# Side-chain changes in a minibinder against a HEPN domain-containing protein

The target was a HEPN domain-containing protein from Candidatus Woesearchaeota, possibly a single domain of it. The site was largely helical, combining hydrophobic and aromatic surface with a few charged side chains.

Target sequence: MPQARGFLSMAHISLDDLTCVRSPLWQATITYYCCYYSLTAVLVAADIKSEIHQCTLAAMDHAVPYPARTKRSIHSAFRSRINAQYHTRDIGSQSTGPRLALCREVLLESQAILADKHIIAEIRSAIAYM

Starting sequence of the 81-residue minibinder: SEEDEAEFRKSLSFMARFMRLMASISATNGGDFDNLTPEQQKEKEKLKKEFHANRDELKKMNKKYGIMPEDDFEFMAEFLN

The binder's first helix lay along target F7, M10, D17 and W26, while the loop after its second helix and the start of its third met target Y33, Y36, Y37 and R81. All structures were predicted by computer, and the outcomes were calculated from their interfaces rather than measured. Each round mutated the baseline, the best design up to that point.

## Round 1: I67->M and D72->E

In the binder, loop residue I67 made a backbone hydrogen bond to target Y37, and third-helix D72 hydrogen-bonded to target Y33 and formed a salt bridge with target R81. The pair scored below the baseline. These bonds survived and M67 reached target F7, but binder M68 and P69 lost their packing against target Y33. The longer glutamate may have shifted the loop, although neither mutation was isolated.

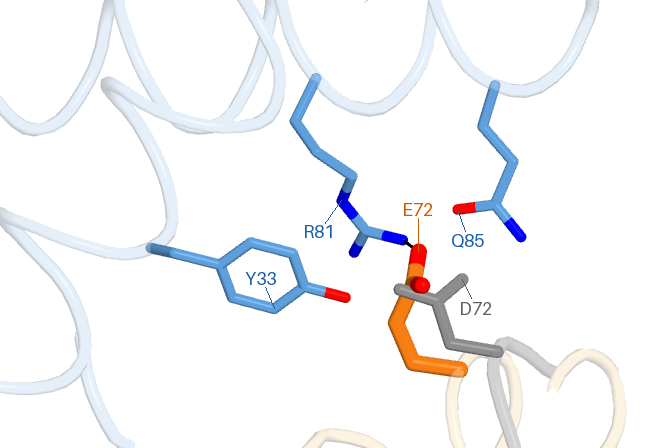
D72->E beside target Y33, R81 and Q85, with the old side chain gray, the new one orange and target residues blue. The close-ups each come from a single predicted structure, whose polar contacts are dashed; only those that persist from model to model count as bonds in the text.

## Round 2: I67->N

Asparagine replaced binder I67, whose backbone bonded to target Y37. The design scored below the baseline. That bond remained, while binder P69 lost contact with target R81 and binder Y65 gained target F7, suggesting a small rearrangement around the loop.

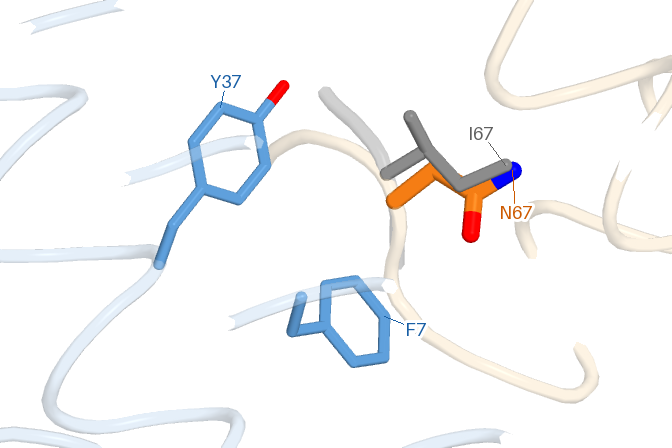
I67->N with target F7 and Y37.

## Round 3: F8->H

F8, in the binder's first helix, rested against target Q3 and F7. Histidine here scored below the baseline. It touched the same residues amid several contact changes elsewhere, but its smaller, more polar ring was probably a poorer partner for target F7.

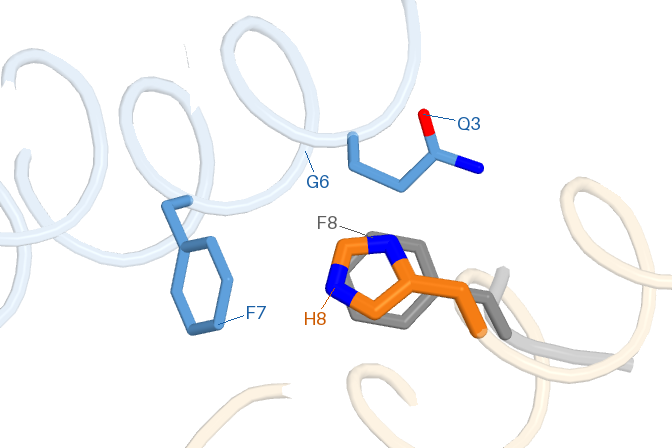
F8->H with target Q3, G6 and F7.

## Round 4: R20->K

Binder R20, in the first helix, packed against target D17 and formed a salt bridge with it. Lysine scored about level with the baseline and was not retained. K20 only grazed the aspartate, which suggested that this bridge contributed little.

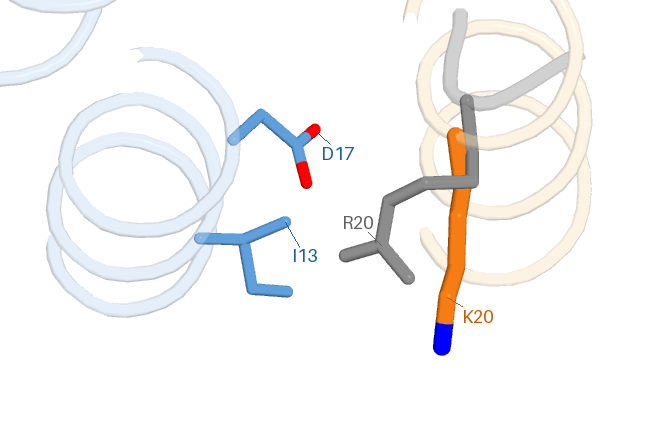
R20->K with target I13 and D17.

## Round 5: D72->N

This mutation neutralized binder D72, the partner of target Y33 and R81, while preserving its size. It scored far below the baseline. N72 hydrogen-bonded to both residues, but the salt bridge was gone, as was the loop's packing on target Y33. Loss of the charge pair was the likeliest cause.

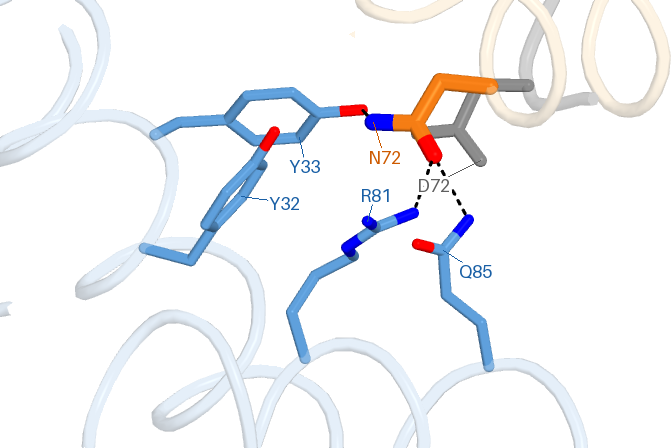
D72->N with target Y32, Y33, R81 and Q85.

## Round 6: P69->L

P69, in the binder's loop, sat among target Y32, Y33, H53 and R81. Leucine scored far above the baseline and was carried forward. L69 still packed against target Y32, H53 and R81, and now made a backbone hydrogen bond to target Y33. Proline lacks an amide hydrogen and restricts the backbone, so replacing it plausibly allowed this bond while preserving hydrophobic contact.

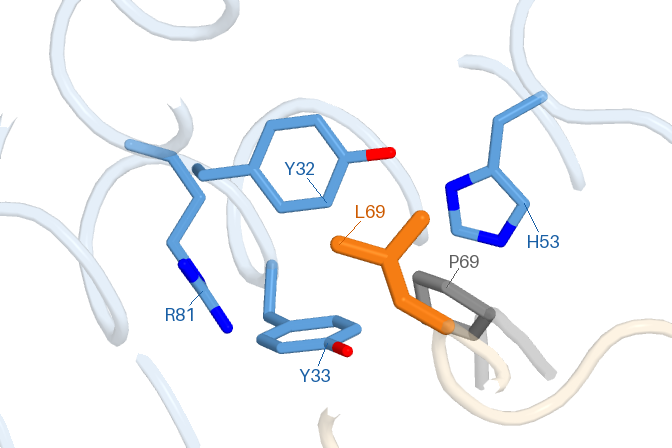
P69->L with target Y32, Y33, H53 and R81.

## Round 7: E5->W and D72->Q

Binder E5, early in the first helix, touched target P2, while binder D72 bonded to target Y33 and R81. Together the mutations scored far below the baseline. W5 still touched target P2, but Q72 lost both bonds and merely leaned on target Y33. The missing charge probably mattered, though a cost from tryptophan could not be excluded.

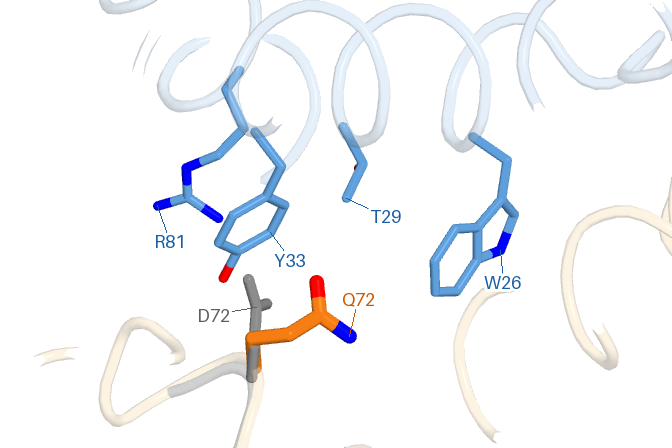
D72->Q with target W26, T29, Y33 and R81.

## Round 8: A23->K

Binder A23, in the first helix, lay against target D17. With lysine there, the design scored far below the baseline. K23 gained a salt bridge to target D17 and touched target V21, but binder A16 and R20 lost their packing on target I13 and D17, respectively. Its bulk may have unseated the helix, outweighing the new charge pair.

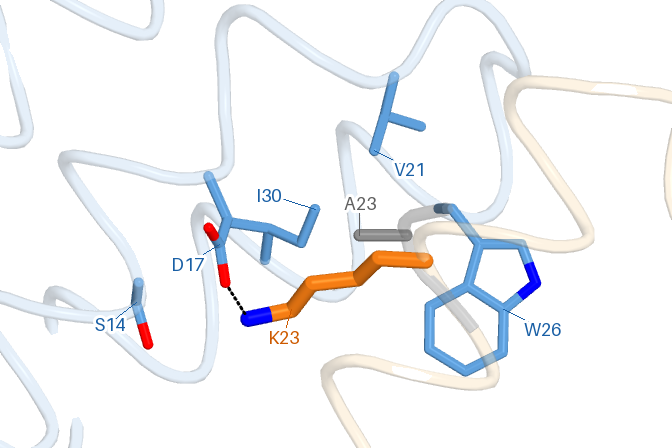
A23->K with target D17, V21, W26 and I30.

## Round 9: D72->N

Asparagine again replaced binder D72, the partner of target Y33 and R81, this time with L69 in the binder. The result scored far below the baseline. N72 kept its hydrogen bond and packing with target Y33 but no longer engaged target R81, again pointing to the salt bridge.

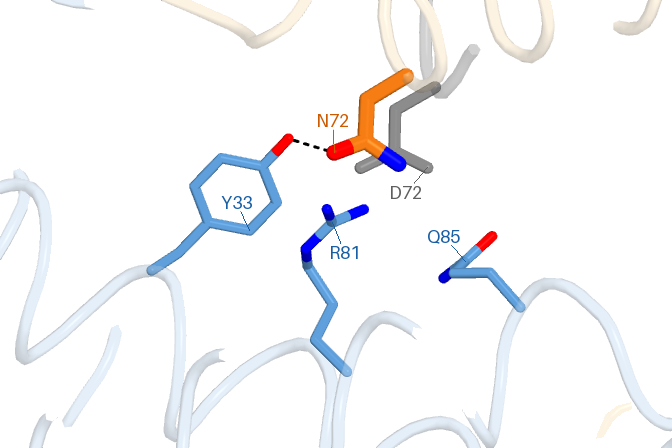
D72->N with target Y33, R81 and Q85.

## Round 10: A16->L

The methyl group of binder A16, midway along the first helix, met target M10 and I13. Leucine scored far below the baseline. It reached no new partners, and binder M19 lost target W26, as might happen if a larger side chain propped the helix away from the surface.

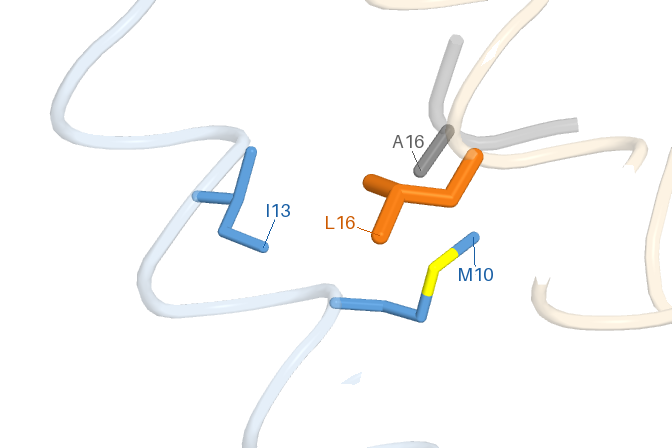
A16->L with target M10 and I13.

## Round 11: F8->A and A23->I

These mutations trimmed binder F8, which touched target Q3 and F7, and enlarged binder A23, beside target D17. The combination scored far below the baseline. The binder could not be placed reliably, so no contacts were available to explain the result.

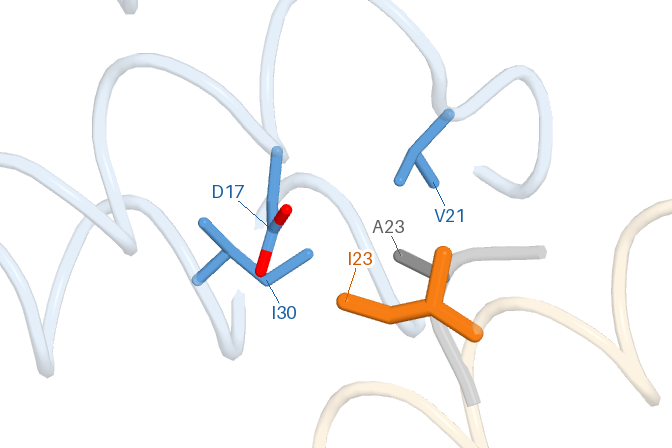
A23->I with target D17, V21 and I30.

## Round 12: F8->Q

Glutamine replaced the ring of binder F8 against target Q3 and F7, and scored below the baseline. Q8 kept only the contact with target Q3. Binder L12 now touched target F7, but apparently did not compensate for the lost aromatic packing.

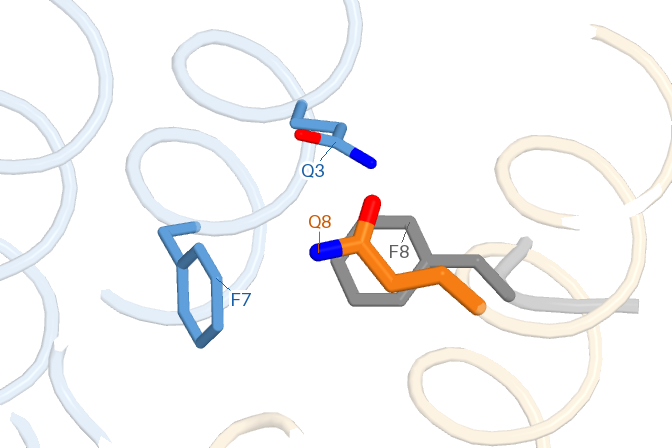
F8->Q with target Q3 and F7.

## Round 13: L12->I and A16->P

On successive turns of the binder's first helix, L12 touched target G6 and M10, and A16 touched target M10 and I13. The double mutant scored below the baseline. Both positions kept their partners, so the contacts did not explain the drop. Proline and beta-branched isoleucine both suit helices less well than the residues they replaced, which may have contributed.

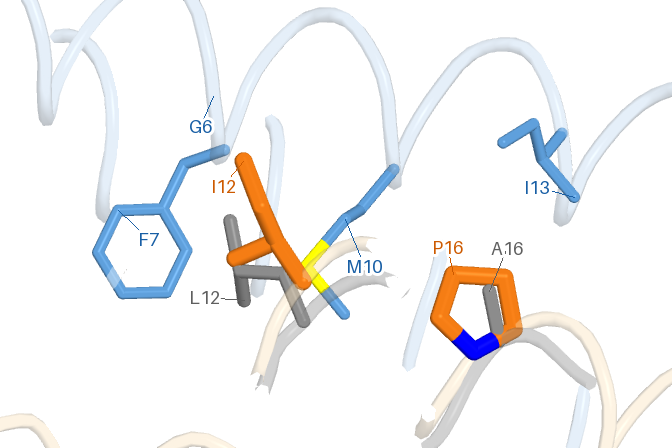
L12->I and A16->P with target G6, F7, M10 and I13.

## Round 14: M19->F and G66->S

Binder M19, in the first helix, lay against target W26 and Y33, and binder G66, in the loop, made a backbone hydrogen bond to target Y36. This design scored above the baseline, and both mutations were carried forward alongside L69. The old contacts persisted, while F19 added packing on target I30 and S66 added hydrogen bonds to the backbone of target S50 and E51. Fuller hydrophobic packing, a better anchored loop or both could have accounted for the gain.

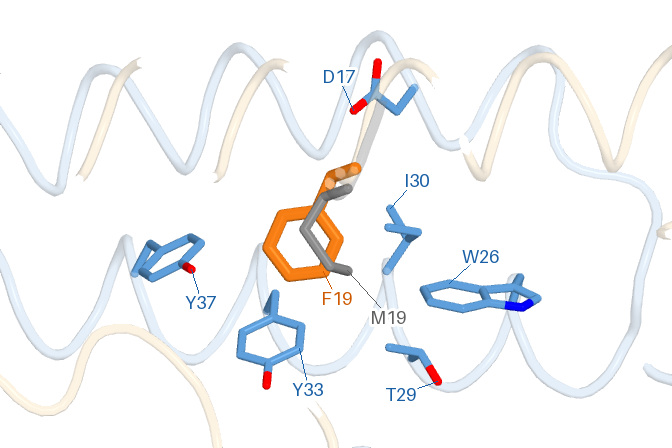
M19->F with target W26, I30, Y33 and their neighbours.

## Round 15: F8->E and A16->G

Binder F8 contacted target Q3 and F7, and binder A16 contacted target M10 and I13. Mutating both gave a design that scored below the baseline. E8 hydrogen-bonded to target Q3 but lost target F7, and G16 scarcely reached either former partner. Thinner hydrophobic packing at either position could have been responsible.

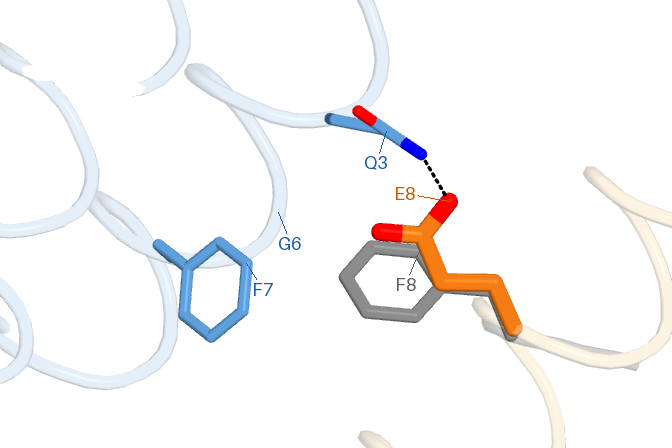
F8->E with target Q3, G6 and F7.

## Round 16: F33->Q and F75->Y

Binder F33, in a loop, only brushed target W26, whereas binder F75, in the third helix, packed against it. The pair scored roughly even with the baseline, which was kept. Q33 had no persistent target contact and Y75 preserved the ring packing, suggesting that the added hydroxyl was tolerated.

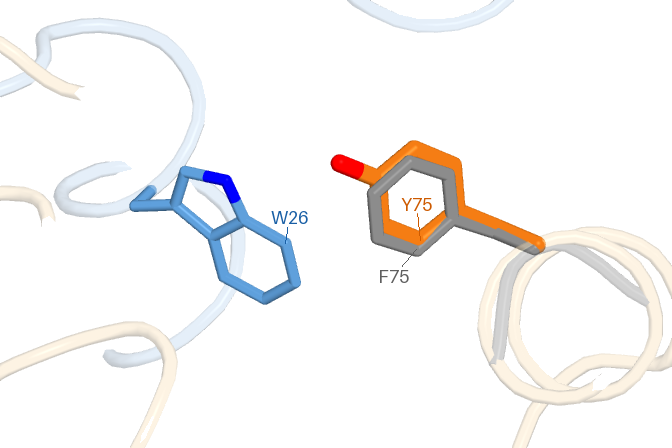
F75->Y with target W26.

## Round 17: A16->G and A23->N

Two binder alanines changed: A16, against target M10 and I13, and A23, against target D17. The variant scored far below the baseline. G16 retained only a faint contact with target M10. N23 hydrogen-bonded to target D17 and reached target V21 and I30, but binder F19 lost target W26 and I30. Removing bulk at one position and adding it at the other may have tilted the helix.

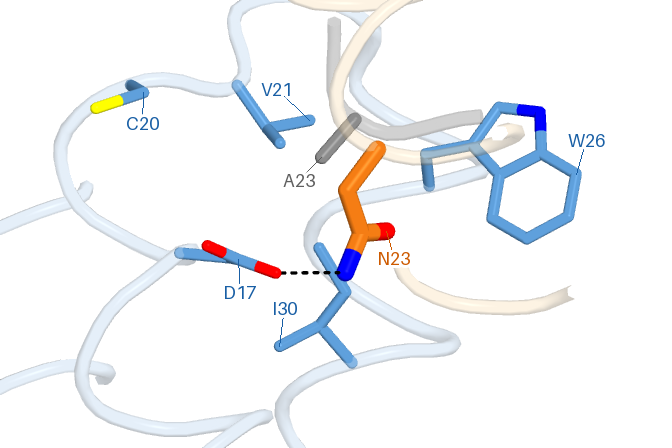
A23->N with target D17, V21, W26 and I30.

## Round 18: A16->I and D72->E

Larger residues replaced binder A16, against target M10 and I13, and binder D72, bonded to target Y33 and R81. They scored far below the baseline. The prediction gave no dependable arrangement of the complex, so crowding at position 16, though consistent with round 10, remained conjecture.

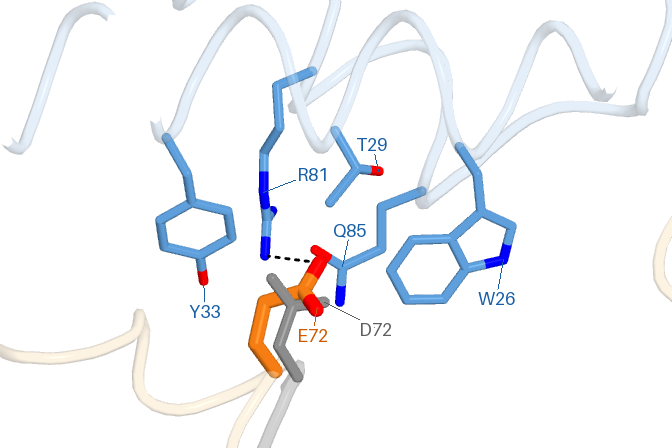
D72->E with target Y33, R81, Q85 and their neighbours.

## The design with P69->L, M19->F and G66->S

The best design overall came from round 14. It scored far above the starting design, and its interface was predicted with confidence.

Final sequence: SEEDEAEFRKSLSFMARFFRLMASISATNGGDFDNLTPEQQKEKEKLKKEFHANRDELKKMNKKYSIMLEDDFEFMAEFLN

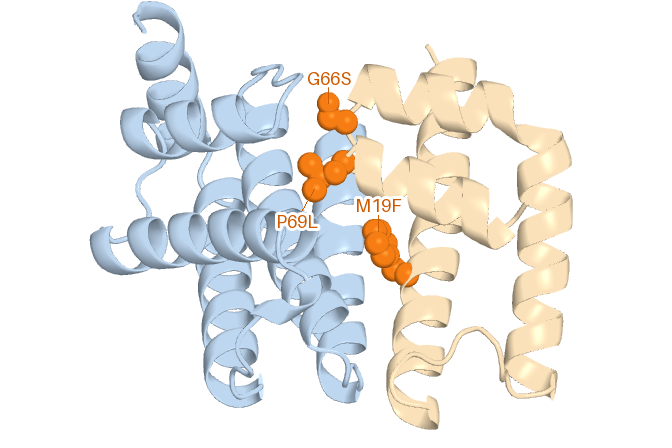
The final complex, with the target pale blue, the binder pale orange and the side chains from M19->F, G66->S and P69->L as orange spheres.

Along the binder's first helix, the predictions favored phenylalanine at position 8 against target F7, leucine at 12 against target M10 (changed only in a pair), and alanine at 16 and 23, where the helix appeared to fit closely. Every design with a polar residue at 8, a larger one at 16 or 23, or glycine at 16 scored below its baseline, even when it gained a hydrogen bond or salt bridge.

Around target Y33, the predictions favored binder leucine over proline at 69, and aspartate at 72 to pair with target R81. Neutral amides at 72 were among the clearest changes to avoid, and neither design that replaced binder I67 matched its baseline. Phenylalanine at 19, against target W26, I30 and Y33, was favored jointly with serine at 66, bonded to the target backbone. Binder positions 20, 33 and 75 appeared tolerant of the few mutations tried.